# A minibinder and its interface with a SpoVT-AbrB protein

We begin with a helical minibinder of 75 residues, set against a SpoVT-AbrB domain-containing protein from Eubacteriales.

Here is the starting design: PKTEESKVDDLSLAFVKKAQKIVKKLKKKGKTKAAARLQNHIEAVAALSFDFDLKAAPVKKRLDKILKEFGKLAN

And here is the target: MPQMNKGGKFIFGKSLIRTDGTLRIPPQAMEEYHIADEGKVYLFTGSKITGGFCVTRKGLLHPSKLGHILDDTPPLLDYSAGSGEFIKYKGRSYCWVEISQEGQILLTKKMMDFLKVRPGMELLSIRSSDIAFTMGAKGPLLEKAENYDGEIPLF

Folding the sequences together gives this model.
Amino acid sequence: MPQMNKGGKFIFGKSLIRTDGTLRIPPQAMEEYHIADEGKVYLFTGSKITGGFCVTRKGLLHPSKLGHILDDTPPLLDYSAGSGEFIKYKGRSYCWVEISQEGQILLTKKMMDFLKVRPGMELLSIRSSDIAFTMGAKGPLLEKAENYDGEIPLF
Amino acid sequence: PKTEESKVDDLSLAFVKKAQKIVKKLKKKGKTKAAARLQNHIEAVAALSFDFDLKAAPVKKRLDKILKEFGKLAN
Repeated sequence: MPQMNKGGKFIFGKSLIRTDGTLRIPPQAMEEYHIADEGKVYLFTGSKITGGFCVTRKGLLHPSKLGHILDDTPPLLDYSAGSGEFIKYKGRSYCWVEISQEGQILLTKKMMDFLKVRPGMELLSIRSSDIAFTMGAKGPLLEKAENYDGEIPLF
Repeated sequence: PKTEESKVDDLSLAFVKKAQKIVKKLKKKGKTKAAARLQNHIEAVAALSFDFDLKAAPVKKRLDKILKEFGKLAN
């Protein structure tokens, strides 16, 4: 398969899950996706390769070829579902959470248990597509990043 | 019942595991360019975390073709 990432850059940085469950999205992912612009984001379960979760926002997801996800789950579309409450749609589970202008989100204990992540983990922020990026908890991209000779910013 | 997204996820994980073994064989044989090409495929598959338009059958065909090509180079 050819490289799927636009701009040729796979990795935005790492993000530490802090003891209180807060996590900061790397500034480069914030800039590329304008991810804080709506004050809310969608999180969804990551692949078996990366684990963790993926991040998008309504303005990216709804007009895309994947907009049916929101059309078929009205409580996600209008944010009437509880924040951090995962709704299963086909092969993945989706929730929404608030995001600060600085790119901070809160993962509650219930969310972390569902996503199989823990405080102290360093998630790798990976460009996945035009509309979403991954916060990966495992896999070959994380292994490559951990063995990289240079520095990967931690946030 | 498995969705197409779940099947693609399974196929992708299986590919990564098999391809990593082939990369090791290629490096042992000094086939550094082939190992780098296969590693690029591994990373591309790993970066595809949620493309729900992919269908399992075409994905399987494409990934099996890659495994056959590089498996032959590693033998």

The binder's first helix lies along the target's Ser47, Lys48 and Ile49. Its second helix crosses the target's Pro140, Leu141 and Lys144, then leads into a loop that reaches the target's Phe44 and Leu66.

Structures and binding changes alike come from a computer model, not from measurement. We compare each mutant with the working design, meaning the best one so far.

## The first helix and the turn out of the second

Our first mutation is D9Q. On the binder's first helix, Asp9 rests against the target's Ser47 and Lys48 and hydrogen-bonds to the lysine's backbone. The predicted consequence for complex formation is a loss, so Asp9 stays. Glutamine keeps the hydrogen bond but no longer lies against Lys48, suggesting that a short, negative side chain suits this positive neighbour better.

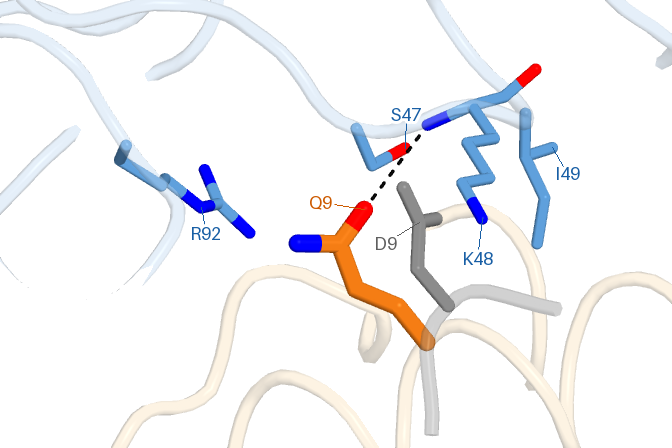
D9Q beside the target's Ser47 and Lys48, with the old side chain in gray, the new one in orange and target residues in blue. In every panel, a dashed line is a polar contact in that particular model; the text goes by what most predictions agree on, which may be fewer bonds.

Now take F50N, in the binder's loop, where Phe50 touches the target's Phe44, Leu66, Ser128, Ile131 and Ala132. For this mutant, the predicted strength of binding grows, and it becomes the working design. Asn50 meets different partners on the target, hydrogen-bonding to Thr50, Arg92, Thr134 and the backbone of Ser47 while leaning on Cys54. A small amide probably satisfies polar groups that a phenyl ring cannot.

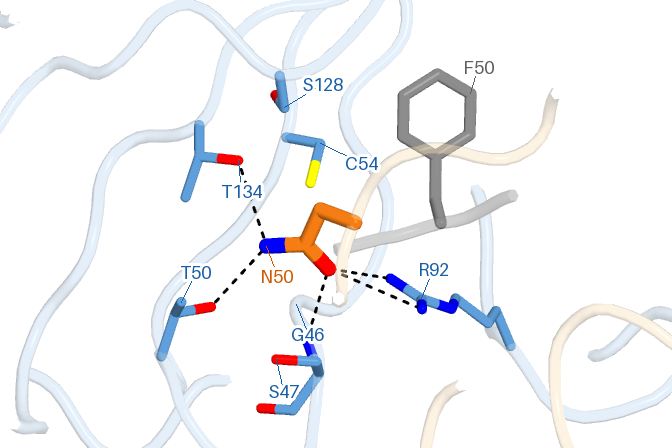
F50N among the target's Ser47, Thr50, Cys54, Arg92 and Thr134.

L48A shortens the binder's Leu48, a second-helix residue with no lasting hold on the target. With this mutation built in, the target is expected to find the binder a tighter partner, and we carry it forward. Ala48 only grazes the target's Lys9, while the binder's Ser49 gains contact with the target's Ile49. Less bulk may let the helix settle, though the contacts say little.

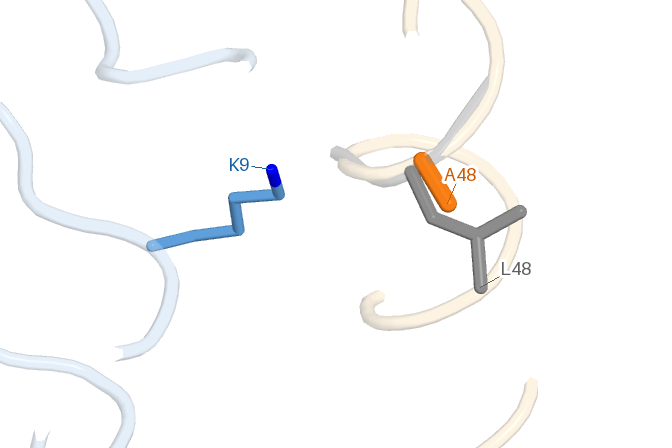
L48A near the target's Lys9.

Back on the first helix, E5V replaces the binder's Glu5, which has no regular partner across the interface. The computed effect on complex formation is about nil, and we keep glutamate. Valine reaches the target's Arg92, and the binder's Thr3 hydrogen-bonds to the backbone of the target's Lys90, but neither contact seems to add much.

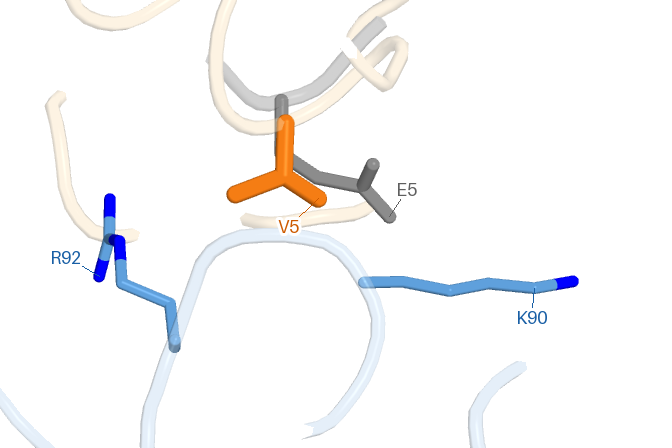
E5V with the target's Lys90 and Arg92.

D51A removes a charge from the binder's loop, where Asp51 brushes the target's Ser128 and Ser129. The modelled strength of binding persists, and the working design stands. Alanine just skims Ser128, so there was probably little to lose.

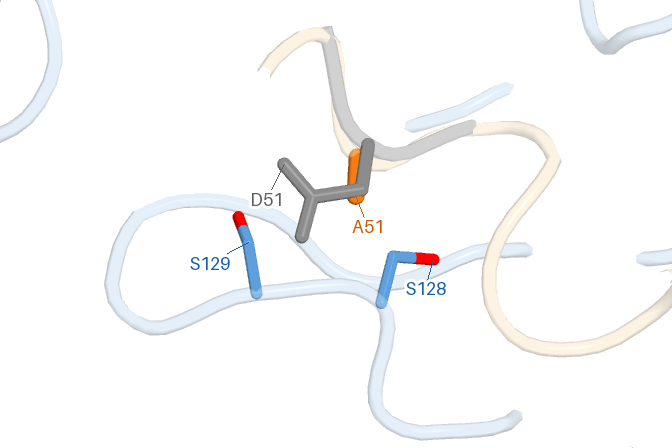
D51A beside the target's Ser128 and Ser129.

L13Y puts a ring on the first helix, where the binder's Leu13 lies against the target's Lys48 and Ile49. The target is predicted to find this an unchanged partner, so leucine remains. Tyrosine covers the same residues, and apparently either side chain supplies enough nonpolar surface.

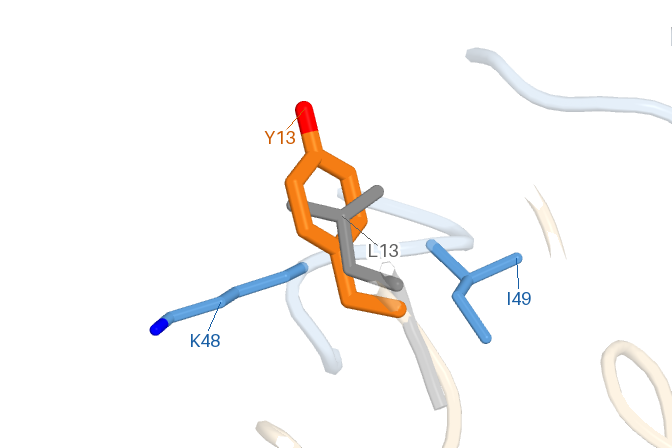
L13Y against the target's Lys48 and Ile49.

## The second helix and its adjoining loop

N50Y replaces the binder's Asn50, with its hydrogen bonds to the target's Ser47, Thr50, Arg92 and Thr134. The predicted consequence for the complex is a large loss, and we keep asparagine. Tyrosine still bonds to the target's Thr50 and the backbone of Ser47, and adds the backbone of Gly51, but the bonds to Arg92 and Thr134 disappear. Taken with phenylalanine, this suggests that a bulky ring cannot complete the polar network, even with a hydroxyl.

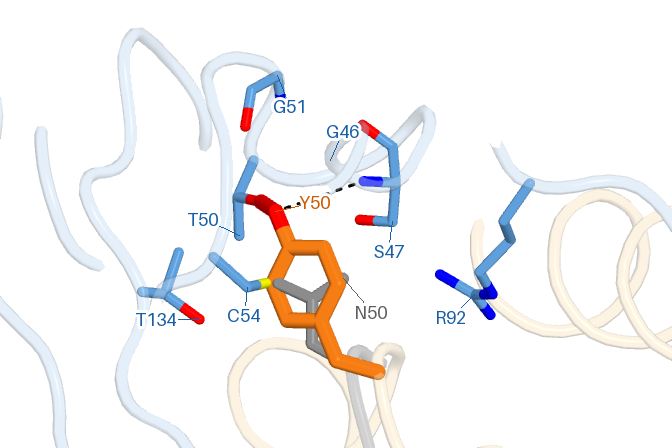
N50Y among the target's Ser47, Thr50, Gly51, Arg92 and Thr134.

V45Y enlarges the binder's Val45, on the second helix and just within reach of the target's Ile49. Here the computed strength of binding shrinks, so valine stays. Tyrosine touches Ile49 just as lightly, and the binder's Phe52 picks up the target's Tyr94. These contacts do not explain the loss.

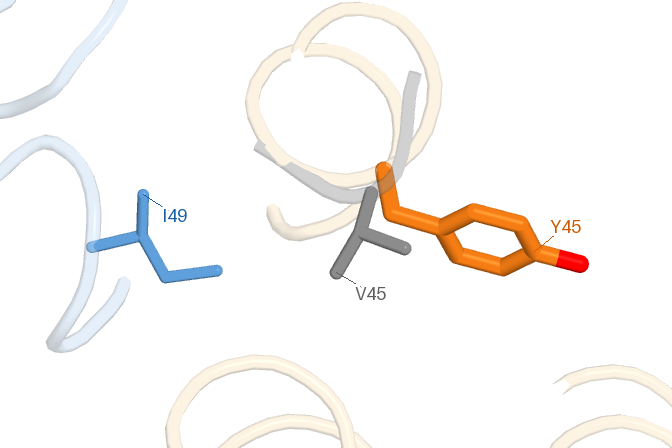
V45Y near the target's Ile49.

S49Y sits at the end of that helix. The binder's Ser49 hydrogen-bonds to the target's Ser47, touches its Ile49, and uses its own backbone to bond to the target's Arg92. With tyrosine here, the target is expected to find the binder a far looser partner, and serine is retained. The ring rests on Ser47 and Arg92 without either hydrogen bond, and the binder's Asn50 loses its bond to the target's Thr50. Bulk at this position likely disturbs the network next door as well.

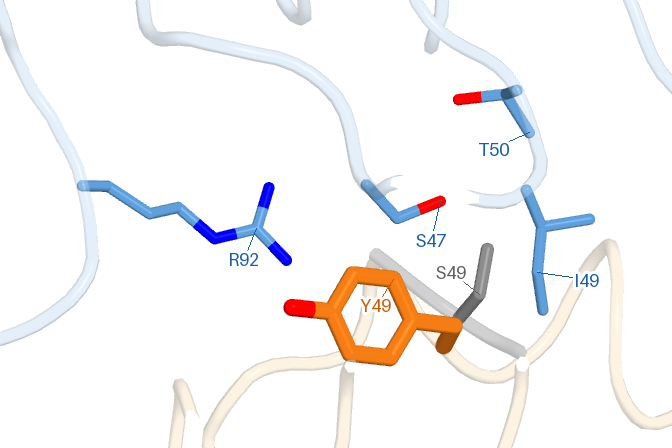
S49Y with the target's Ser47, Ile49, Thr50 and Arg92.

A47Q lengthens the binder's Ala47, a second-helix residue that contacts the target's Lys9. For modelled complex formation it makes no real difference, and we stay with alanine. Glutamine reaches the target's Phe10 and Ile126 and hydrogen-bonds to the backbone of its Arg127. The cost of ordering a flexible side chain may offset those contacts.

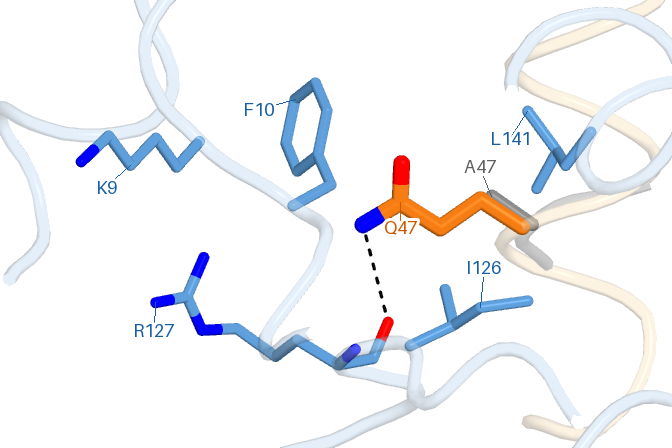
A47Q among the target's Lys9, Phe10, Ile126 and Arg127.

F52L returns us to the loop, where the binder's Phe52 sits against the target's Phe44, Leu66, Ile69 and Arg92. For this mutant, predicted binding strengthens, and Leu52 joins the working design. Leucine trades the target's Ile69 for Tyr94 and keeps the other partners, while the binder's Glu5 now meets the target's Lys90. A branched side chain may fit this largely hydrophobic patch more comfortably than a flat ring.

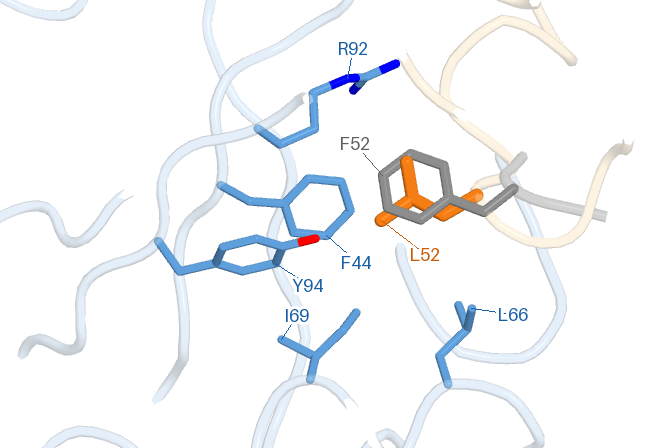
F52L with the target's Phe44, Leu66, Ile69, Arg92 and Tyr94.

## The face of the first helix

D10Y replaces the binder's Asp10, which forms a salt bridge with the target's Lys48. The target is expected to find this much the same partner, so we leave aspartate in place. Tyrosine makes no consistent contact, which suggests that the salt bridge contributes little.

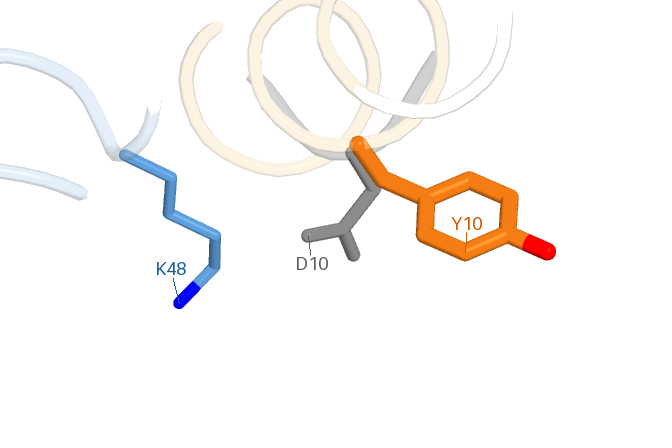
D10Y near the target's Lys48.

One turn earlier, S6E alters the binder's Ser6, which makes glancing contact with the target's Gly91. The computed result for the complex is neither gain nor loss, and serine stays. Glutamate lies more fully against Gly91, but a glycine offers no charge to pair with, which may be why nothing is gained.

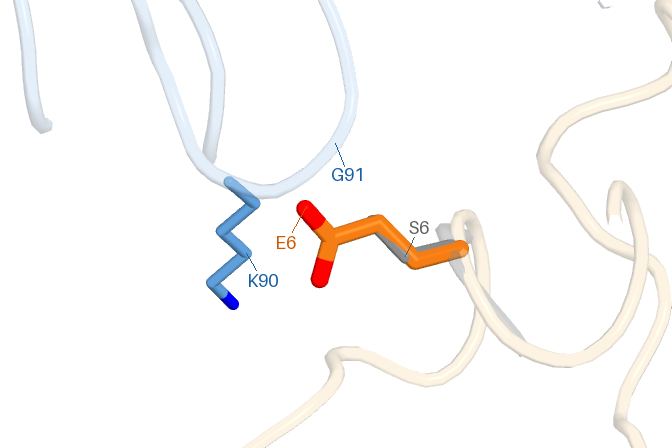
S6E beside the target's Lys90 and Gly91.

## The loop and the third helix

D51L brings a hydrophobic side chain to the loop, where the binder's Asp51 now rests on the target's Ser129. The predicted strength of binding holds level, and we keep aspartate. Leucine only brushes the target's Ser128 and Ser129. As with alanine, the position seems to ask little of its side chain.

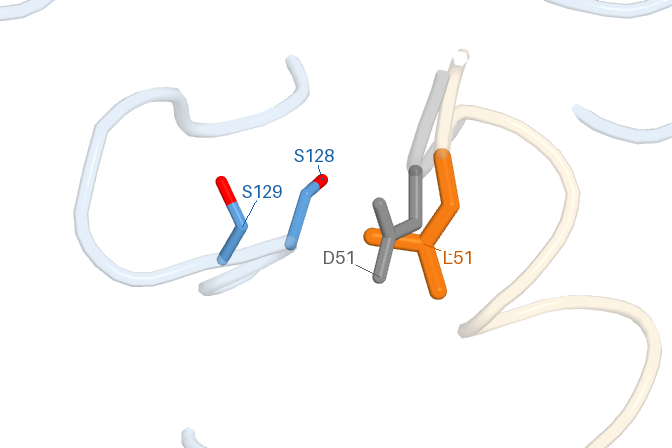
D51L beside the target's Ser128 and Ser129.

K65E reverses the charge of the binder's own Lys65, on the third helix and without a stable target contact. The target is predicted to find it an equivalent partner, so lysine remains. Glutamate makes no lasting contact either, and is presumably too distant to matter.

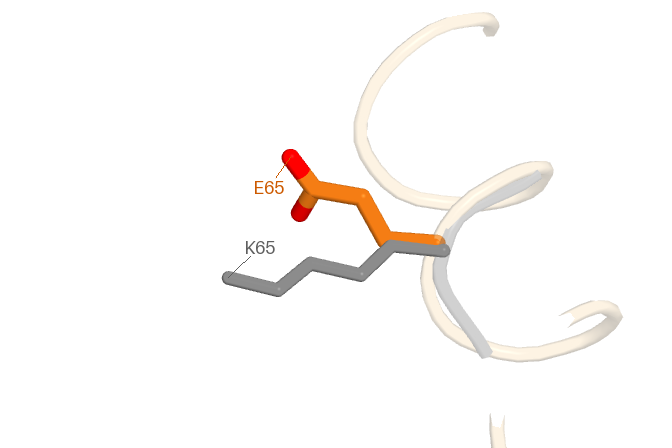
K65E, with no target residue near enough to draw.

N50D gives a negative charge to the binder's position 50, where asparagine bonds to the target's Ser47, Thr50, Arg92 and Thr134. The modelled consequence for complex formation is no appreciable change, and Asn50 stays. Aspartate keeps the bonds to Thr50, Thr134 and the Ser47 backbone, and meets Arg92 through a salt bridge. Compact shape and hydrogen bonding therefore seem to count for more than charge.

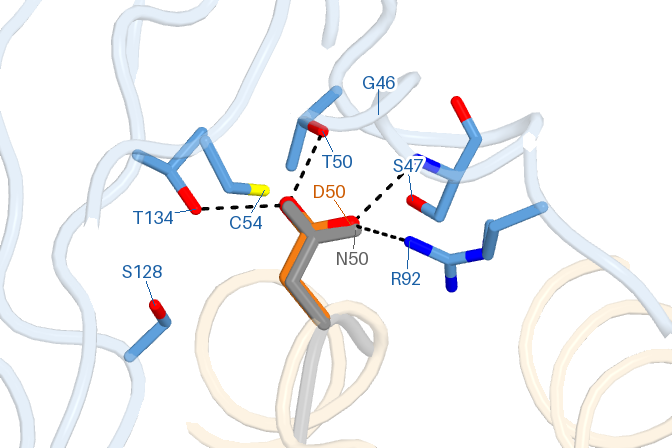
N50D among the target's Ser47, Thr50, Arg92 and Thr134.

## The whole interface

The best design overall carries L48A+F50N+F52L. It is predicted to bind far better than the start, and its interface is modelled with confidence.

Here is its sequence: PKTEESKVDDLSLAFVKKAQKIVKKLKKKGKTKAAARLQNHIEAVAAASNDLDLKAAPVKKRLDKILKEFGKLAN

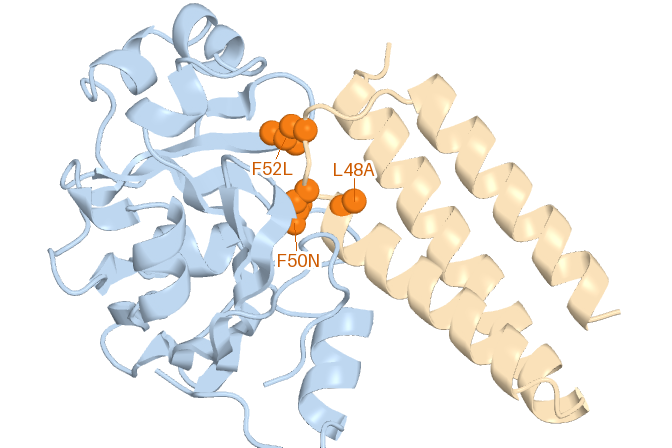
The final complex, with the target in pale blue, the binder in pale orange and the side chains of L48A+F50N+F52L as orange spheres.

So what does this target want? The predictions put the most weight on the end of the binder's second helix and the loop beyond it. They favor a compact polar residue at position 50, asparagine or aspartate, to engage the target's Ser47, Thr50, Arg92 and Thr134. Around it, they favor a small alanine at 48, a hydrogen-bonding serine at 49, and leucine over phenylalanine at 52, facing the target's Phe44, Leu66 and Tyr94.

On the binder's first helix, they prefer aspartate to glutamine at position 9, beside the target's Lys48, while position 13 accepts leucine or tyrosine. They are indifferent to the mutations tried at binder positions 5, 6, 10, 47, 51 and 65, even where contacts are added. What they disfavor is tyrosine at 45 or 49, and either aromatic ring tried at 50.